Researcher: The target is the polymerase beta nucleotidyltransferase domain-containing protein from Methanomassiliicoccaceae archaeon DOK.

Target sequence: MVGAIAAEYGILRVYLFGSRARGDNRPDSDYDFCVKTPKGMGLFKMGGFYGKLEEALGTGIDIVCEESLREDFSRSISKDMRLLYEA

Starting antibody Fv, numbered sequentially along each chain: VH: QVQLVESGGGLVQPGGSLRLSCAASGFTFSSYSMSWVRQAPGKGLEWVSAIDAGDGETYYADSVKGRFTISRDNSKNTLYLQMNSLRAEDTAVYYCARFPSSIPGLFSLDVWGQGTLVTVSS VL: QSALTQPASVSGSPGQSITISCTGTSSEKISVGLISWYQQHPGKAPKLMIYGASKRPSGVSNRFSGSKSGNTASLTISGLQAGDEADYYCSSSTVSDGVFVFGTGTKVEIK

Backbone model:
Amino acid sequence: MVGAIAAEYGILRVYLFGSRARGDNRPDSDYDFCVKTPKGMGLFKMGGFYGKLEEALGTGIDIVCEESLREDFSRSISKDMRLLYEA
Amino acid sequence: QVQLVESGGGLVQPGGSLRLSCAASGFTFSSYSMSWVRQAPGKGLEWVSAIDAGDGETYYADSVKGRFTISRDNSKNTLYLQMNSLRAEDTAVYYCARFPSSIPGLFSLDVWGQGTLVTVSS
Amino acid sequence: QSALTQPASVSGSPGQSITISCTGTSSEKISVGLISWYQQHPGKAPKLMIYGASKRPSGVSNRFSGSKSGNTASLTISGLQAGDEADYYCSSSTVSDGVFVFGTGTKVEIK
């Protein structure tokens, strides 16, 4: 499901992190994704990807871009990360 | 101080053309996607068009497709809207607005100009 | 045609709380997690009050809060004041096209 949507939008990589990756989430917890996007992906295409994921999962999501992460934040989530898709 | 200032509004006849400008200051213009939003007198907000900072791709509401062209000149920190084949229903205050440069604010317009009035009337 | 429906008006007394709804249609689903809320006083440009369904920009009072559930987003204004009397719009993108859309608008009246 997530991989098919990522492929449709040309997303290069998707990790899951946070409570959904750890398995200590509530049923209504947001999904936290860290993604690698293709060069030059515009705001409107990213919004389409966000909307498709939100619709498919039926609950809230958060997306962070791999290339935008500060080193300290990247280190904090790397312990929980689970690879879901890689092109 | 972050600021957007629209200009170029005025009275024009149906079928005519008009070009709006939006001068940006106080931020790195080339890094931000930009939008035009309009509001007919006594009516609600209607999104008109947007241009992405990254890929430069343009987007239009169906009501203006084929008639309006959004563009930008990053060397002049200016956003434009070329309006052709104008109709009475295009009468509105036209706002220039800025999208944020980061994902938490996707599809939020965090800075707005004060607007410029376009009146299409015979 | 708007994919986001809001009540035409909502009223409340000074000091009370009100909630404004913003609902996607069955034919045009919207990205509820991308909902923003704008306040507009007469003759003024809109001002961003909430983004990302529930986040406040710097300088916006914590009396304004946003939430979401299902295909509906909500703006709550607590401690109503005379200065809150304005028009309020939600916005997001449509799932089908990825284009930007505003809600139908809500007039908030203080009795």

Modeller: Every structure and effect on binding here is a computed prediction, not a measurement.

Researcher: Light-chain Val32 and Gly33 both hydrogen-bond to target Glu54 through their backbones. What does V32T/G33L do?

Modeller: The modelled interface deteriorates, so the starting design remains the parent. Thr32 adds a bond to Glu54, while Leu33 trades its backbone bond for packing on target Tyr50. Heavy-chain Ile103 also leaves target Ile63. The losses may outweigh the gains, but neither replacement can be blamed alone.

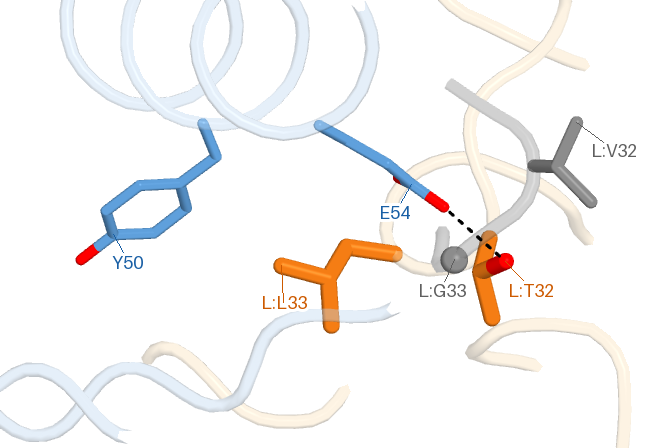
Light-chain V32T/G33L near target Tyr50 and Glu54, with old side chains gray, new ones orange and target residues blue. Each close-up shows one of several predicted models, with close polar atoms joined by dashes; only those that persist from model to model count as bonds in the text.

Researcher: Heavy-chain Ile103 lies against target Met46, Ile63 and Cys65, and light-chain Val95 against target Gly51. What about heavy-chain I103L with light-chain V95P?

Modeller: The modelled interface holds steady, and the parent stays. Both new residues keep those contacts, probably because they remain nonpolar and similar in size. Light-chain Val32 loses its bond to target Glu54, and light-chain Phe100 its packing on target Phe44.

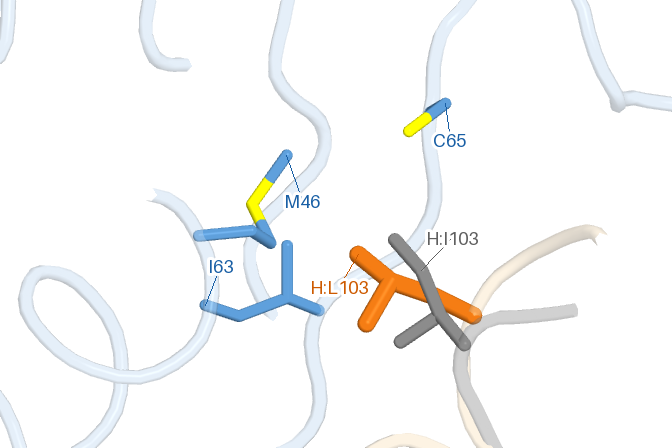
Heavy-chain I103L beside target Met46, Ile63 and Cys65.

Researcher: And light-chain K29G/V99S? Lys29 forms a salt bridge with target Glu55, while Val99 grazes target Phe44.

Modeller: There is little change, so neither is kept. The salt bridge disappears, as does the bond from light-chain Val32 to target Glu54, and Ser99 stays peripheral. Perhaps water competes for those charges, leaving the bridge worth little.

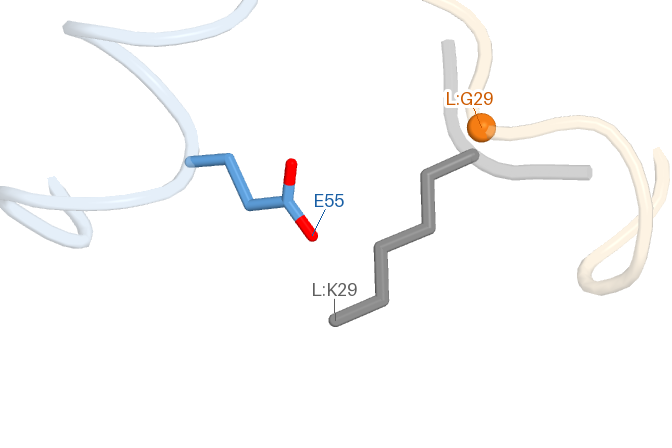
Light-chain K29G with target Glu55.

Researcher: In heavy-chain Y59Q/L106I/F107L, the old residues respectively touch target Phe44, Leu43 and Met46, and Phe44 and Gly47. How does it fare?

Modeller: It comes out level with the parent, which stays. Gln59 and Ile106 keep the same partners, and Leu107 meets target Leu43 and Phe44. Heavy-chain Trp47 leaves Phe44, and light-chain Val95 shifts from target Gly51 to Glu55. The hydrophobic patch seems adequately covered either way.

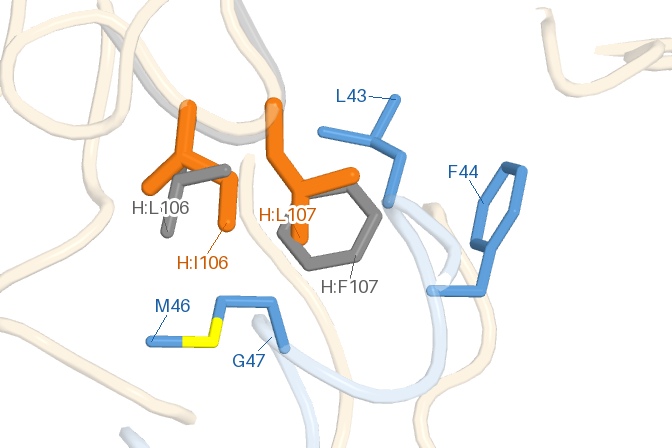
Heavy-chain L106I/F107L among target Leu43, Phe44, Met46 and Gly47.

Researcher: What of light-chain I30V/G33T/S54N? Ile30 skims target Glu54, Gly33 bonds to it, and Ser54 has no lasting contact.

Modeller: The modelled interface is essentially unchanged, and the variant is set aside. Thr33 keeps the backbone bond, adds hydrogen bonds to target Glu54 and the Ile61 backbone, and rests against target Tyr50 and Ile61. Heavy-chain Leu106 also reaches Tyr50. The contacts don't explain why nothing is gained.

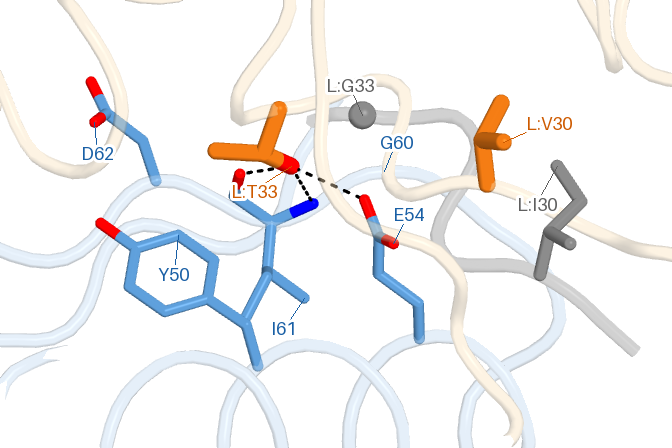
Light-chain I30V/G33T near target Tyr50, Glu54 and Ile61.

Researcher: Suppose light-chain G33I replaces that bonded glycine, together with heavy-chain G54D, where the glycine just brushes target Gly40.

Modeller: The result is about even, so the parent stands. Heavy-chain Asp54 settles against Gly40. Light-chain Ile33 contacts target Tyr50, Glu54, Thr59 and Ile61 but lacks the backbone bond. The heavy chain gains packing on Tyr50 and loses some on target Phe44 and Ile63, so the changes may cancel.

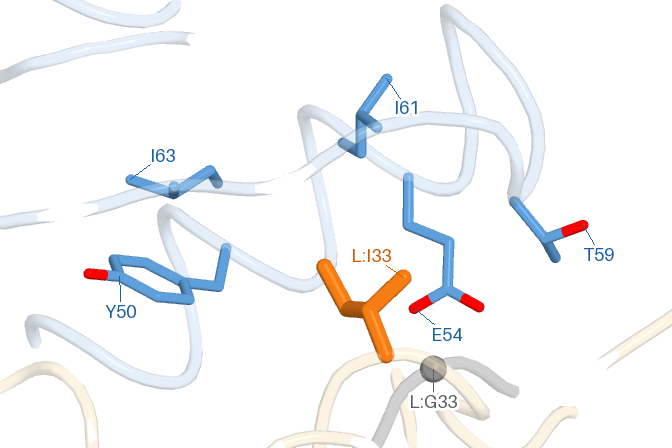
Light-chain G33I with target Tyr50, Glu54, Thr59 and Ile61.

Researcher: Light-chain Ser93 scarcely reaches target Gly47, and light-chain Phe100 leans on target Phe44. Does S93N/F100R matter?

Modeller: Hardly, and it is not carried forward. Asn93 remains marginal, while Arg100 still meets Phe44, plausibly using the nonpolar part of its long side chain. Heavy-chain Ile103 loses target Cys65.

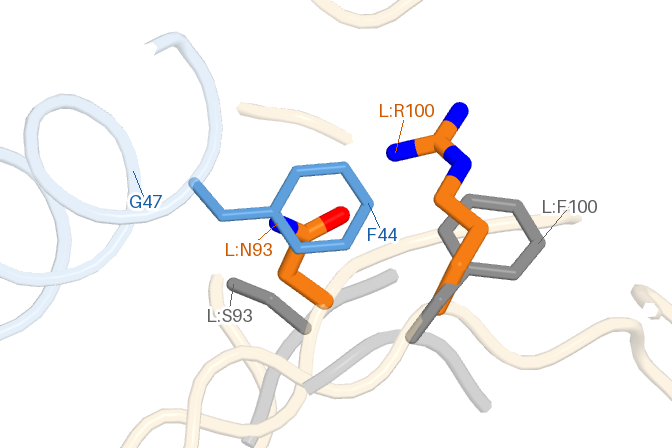
Light-chain S93N/F100R beside target Phe44 and Gly47.

Researcher: What about light-chain S93F at that same serine, with heavy-chain P100A, whose proline makes no stable target contact?

Modeller: The modelled interface improves, making this the new parent. Phe93 spreads across target Phe44, Gly47 and Gly48, although light-chain Val32 loses its backbone bond and light-chain Phe100 its packing. Glycines leave a helix surface open, which probably suits a broad ring. Heavy-chain Ala100 gains no contact, but it could affect loop shape, so the credit cannot be divided.

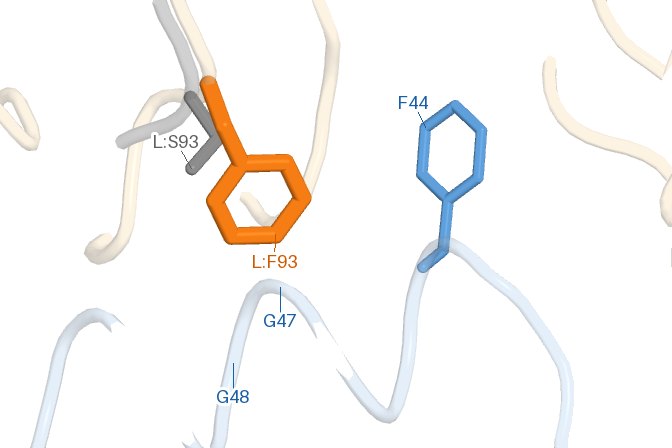
Light-chain S93F with target Phe44, Gly47 and Gly48.

Researcher: In this parent, light-chain Ser31 bonds to target Glu54, light-chain Leu34 touches target Tyr50, and light-chain Phe100 grazes target Phe44. What follows from S31H/L34F/F100W?

Modeller: The modelled interface deteriorates, and the parent is retained. His31 bonds to target Glu55 instead, Phe34 covers target Gly47, Tyr50 and Gly51, and Trp100 stays marginal. The light-chain Lys29 salt bridge and Gly33 backbone bond vanish, and heavy-chain Leu106 leaves target Met46. The added bulk may displace the loop facing the glutamates.

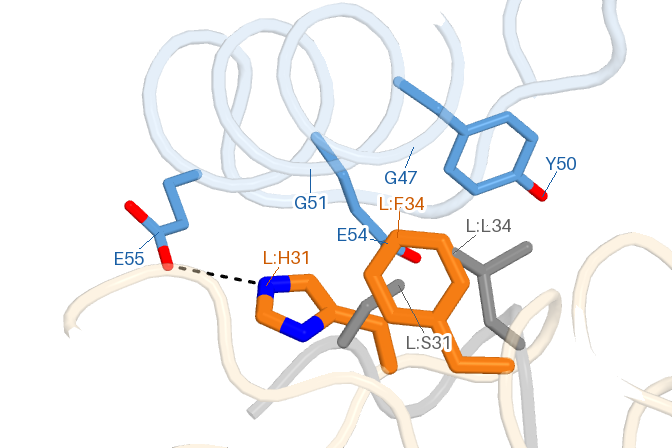
Light-chain S31H/L34F near target Gly47, Tyr50, Gly51, Glu54 and Glu55.

Researcher: And light-chain V32R/L34I? Val32 now only brushes target Glu54, while Leu34 sits against target Tyr50.

Modeller: This variant is dropped because the modelled interface deteriorates sharply. Arg32 lies against target Glu55 without a salt bridge, and Ile34 hardly reaches Tyr50. Light-chain Lys29, Ser31 and Gly33 all lose their polar links to the two glutamates. Loop fit probably matters more here than extra positive charge.

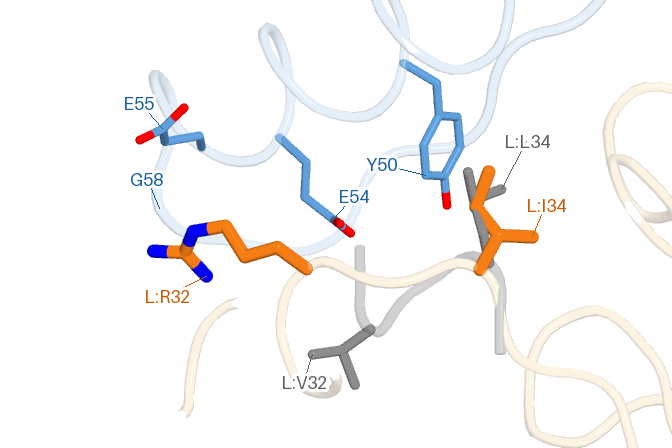
Light-chain V32R/L34I beside target Tyr50, Glu54 and Glu55.

Researcher: Heavy-chain Ser33 touches target Leu43, and heavy-chain Tyr59 touches target Phe44. What if heavy-chain S33Y/Y59M joins light-chain V32T, at the valine skimming target Glu54?

Modeller: There is a large deterioration, so the parent stays. Tyr33 contacts target Gly42 and Leu43 and bonds to the target Met41 backbone, while Met59 and Thr32 behave like their predecessors. However, heavy-chain Asp52 and Asp55 each lose a bond to the target backbone, and Asp55 loses its salt bridge to target Lys45. The new ring may crowd these aspartates, though its effect isn't isolated.

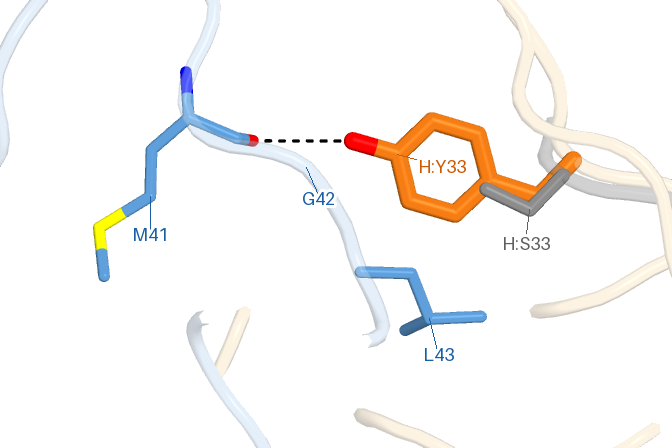
Heavy-chain S33Y with target Met41, Gly42 and Leu43.

Researcher: How about heavy-chain Y59D/F107M with light-chain S31F? Tyr59 meets target Phe44, Phe107 covers target Leu43, Phe44 and Gly47, and Ser31 bonds to target Glu54.

Modeller: The modelled interface deteriorates, and none is kept. Asp59 still touches Phe44, Met107 retains only Leu43, and Phe31 exchanges the hydrogen bond for contact with target Gly51. Light-chain Val32 regains its backbone bond, while light-chain Phe93 loses target Gly48. A less hydrophobic setting for Phe44 is one plausible cause.

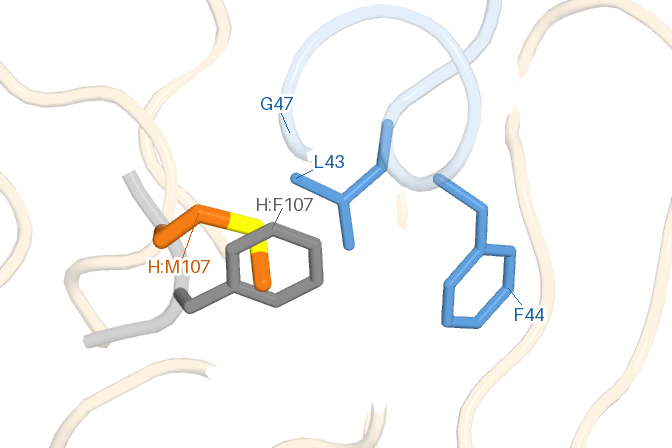
Heavy-chain F107M near target Leu43, Phe44 and Gly47.

Researcher: Heavy-chain Asp52 bonds to the target backbone at Leu43 and Phe44. Heavy-chain Asp55 does so at Gly40 and Gly42, and pairs with target Lys45. What does D52L/D55Q do?

Modeller: The modelled interface deteriorates greatly, leaving the parent in place. Leu52 still rests on Gly42 and Leu43, but its side chain cannot hydrogen-bond, and Gln55 merely grazes Gly40. Some packing on target Phe44, Met46 and Gly48 goes too. The aspartates probably suit the start of this target helix, where exposed backbone NH groups favor negatively charged acceptors.

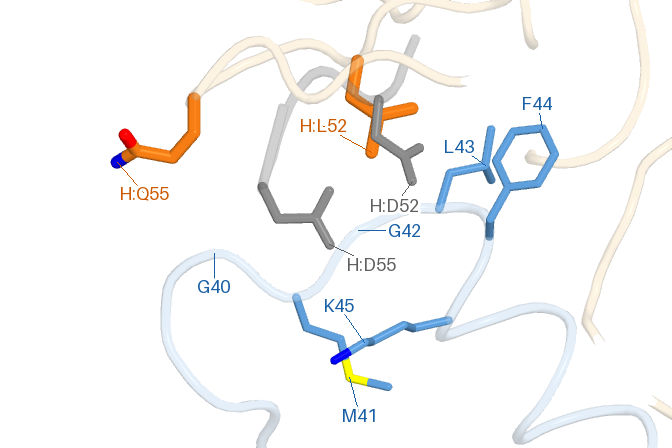
Heavy-chain D52L/D55Q along target Gly40 through Lys45.

Researcher: Consider heavy-chain G54A/T58L/F107L. Gly54 lightly touches target Gly40 and Met41, Thr58 has no regular partner, and Phe107 covers target Leu43, Phe44 and Gly47.

Modeller: Here the modelled interface improves, and the variant becomes the parent. Ala54 fits against Gly40, Leu58 makes no lasting contact, and Leu107 keeps Phe44. Heavy-chain Asp52 loses its packing on Leu43, and heavy-chain Asp55 its bond to Gly40. Alanine might steady the loop, but the contacts alone don't account for the gain.

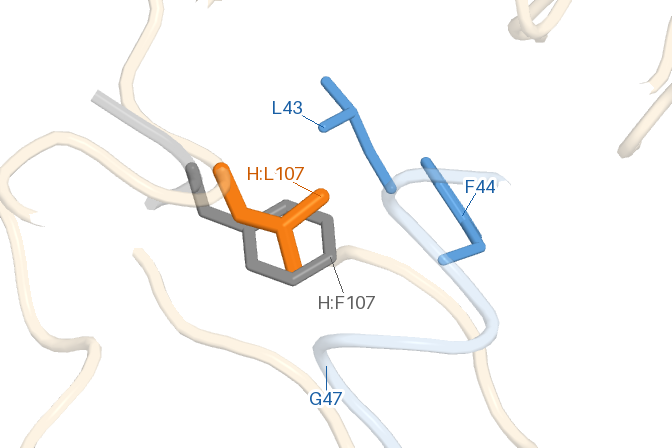
Heavy-chain F107L beside target Leu43, Phe44 and Gly47.

Researcher: What happens with heavy-chain P104E and light-chain I30V? Neither old residue consistently touches the target in this parent.

Modeller: The modelled interface improves, so both pass into the parent. Neither Glu104 nor Val30 gains a steady contact, leaving no direct explanation. An effect on loop shape or overall charge is possible.

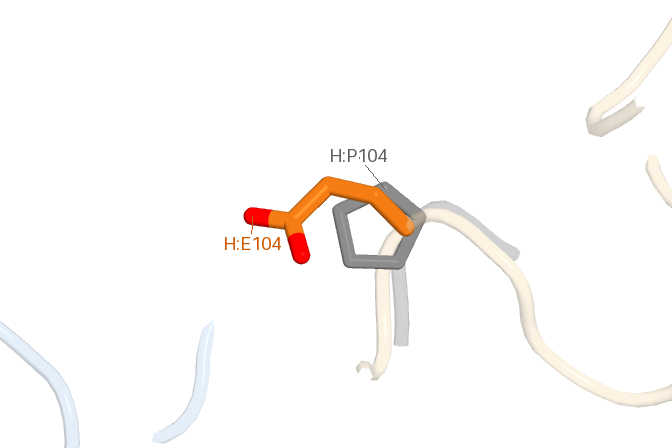
Heavy-chain P104E, with no target residue near enough to draw.

Researcher: And light-chain D97S/G98S? Asp97 has no stable target partner, and Gly98 skims target Phe44.

Modeller: The modelled interface stays much as it is, and the parent remains. Ser97 makes no firm contact and Ser98 only skims Phe44, suggesting that this stretch contributes little directly.

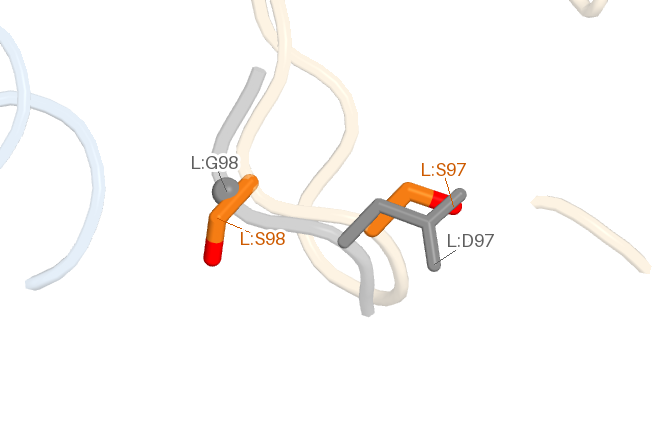
Light-chain D97S/G98S, with no target residue within drawing range.

Researcher: Heavy-chain Ser101 and light-chain Thr94 also lack persistent contacts. What about heavy-chain S101N with light-chain T94A?

Modeller: They make no appreciable difference and are not adopted. Neither new residue engages the target, which probably explains the tolerance.

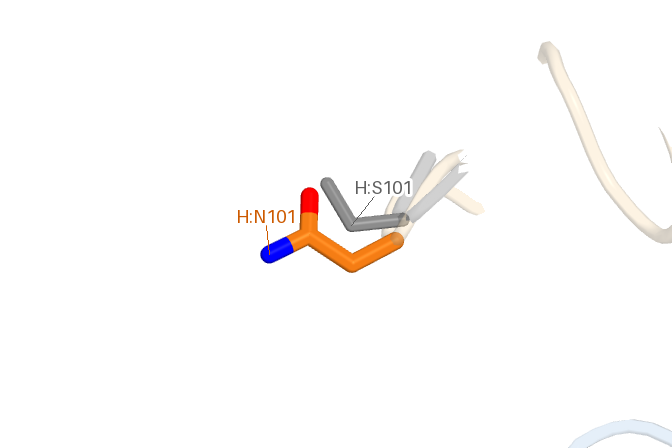
Heavy-chain S101N, with no target residue close enough to show.

Researcher: Heavy-chain Glu57 now just brushes target Lys45, and light-chain Gly33 has its backbone bond to target Glu54. How does heavy-chain E57G with light-chain G33T fare?

Modeller: The modelled interface deteriorates, so the parent stays. Gly57 loses contact, while Thr33 keeps the backbone bond, adds another bond to Glu54 and meets target Tyr50. Heavy-chain Leu106 also reaches Tyr50 and light-chain Lys68 pairs with target Asp30, but light-chain Phe100 leaves target Phe44. Since G33T appears in an earlier neutral variant, lost charge or added flexibility from E57G may be responsible, though the backgrounds differ.

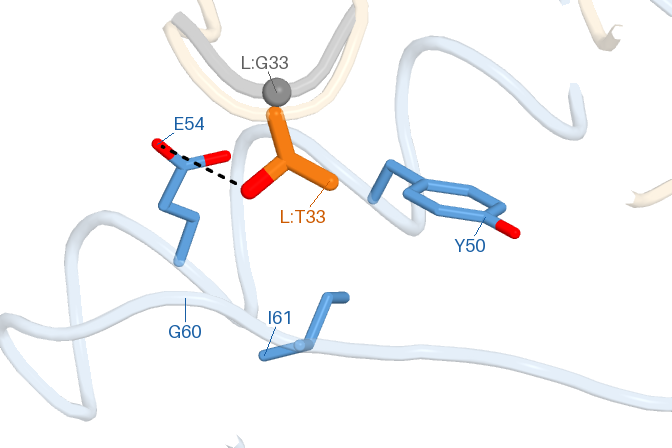
Light-chain G33T near target Tyr50, Glu54, Gly60 and Ile61.

Researcher: Which design is best overall?

Modeller: The current parent, carrying heavy-chain G54A/T58L/P100A/P104E/F107L and light-chain I30V/S93F. Its modelled interface improves greatly on the start and is predicted with confidence.

Its sequence: VH: QVQLVESGGGLVQPGGSLRLSCAASGFTFSSYSMSWVRQAPGKGLEWVSAIDAADGELYYADSVKGRFTISRDNSKNTLYLQMNSLRAEDTAVYYCARFASSIEGLLSLDVWGQGTLVTVSS VL: QSALTQPASVSGSPGQSITISCTGTSSEKVSVGLISWYQQHPGKAPKLMIYGASKRPSGVSNRFSGSKSGNTASLTISGLQAGDEADYYCSSFTVSDGVFVFGTGTKVEIK

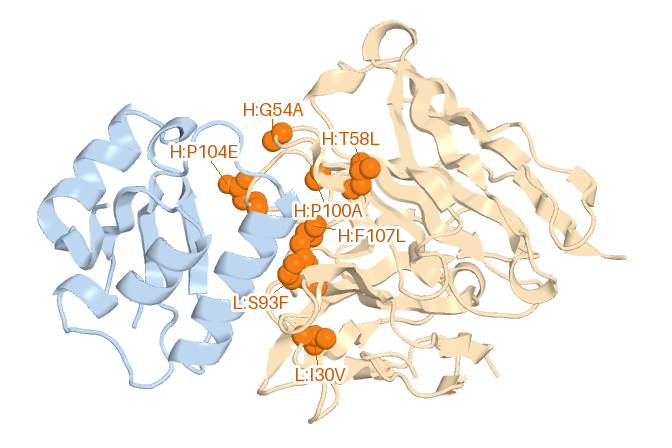
The whole final complex, with the target pale blue, the binder pale orange and side chains that differ from the start as orange spheres.

Researcher: What does this target want from a binder?

Modeller: The predictions favor hydrophobic cover for target Leu43, Phe44 and Met46. That comes from aromatic heavy-chain Trp47, Tyr59 and Phe99, aliphatic heavy-chain Ala50, Ile103, Leu106 and Leu107, and light-chain Phe100. They also favor a ring at light-chain position 93 over target Gly47 and Gly48, although it arrives alongside another replacement.

Polar contacts flank this patch. On one side, heavy-chain Asp52 and Asp55 supply short acidic side chains for the target backbone and target Lys45. On the other, light-chain Ser31 and the backbone of light-chain Val32 and Gly33 hydrogen-bond to target Glu54, with light-chain Leu34 against target Tyr50.

The predictions argue against replacing both aspartates, and against combinations that add bulk at heavy-chain position 33 or light-chain positions 31, 32 and 34. Extra contacts around light-chain position 33 bring no gain in these variants. The favored designs cover the hydrophobic patch while keeping both polar flanks engaged.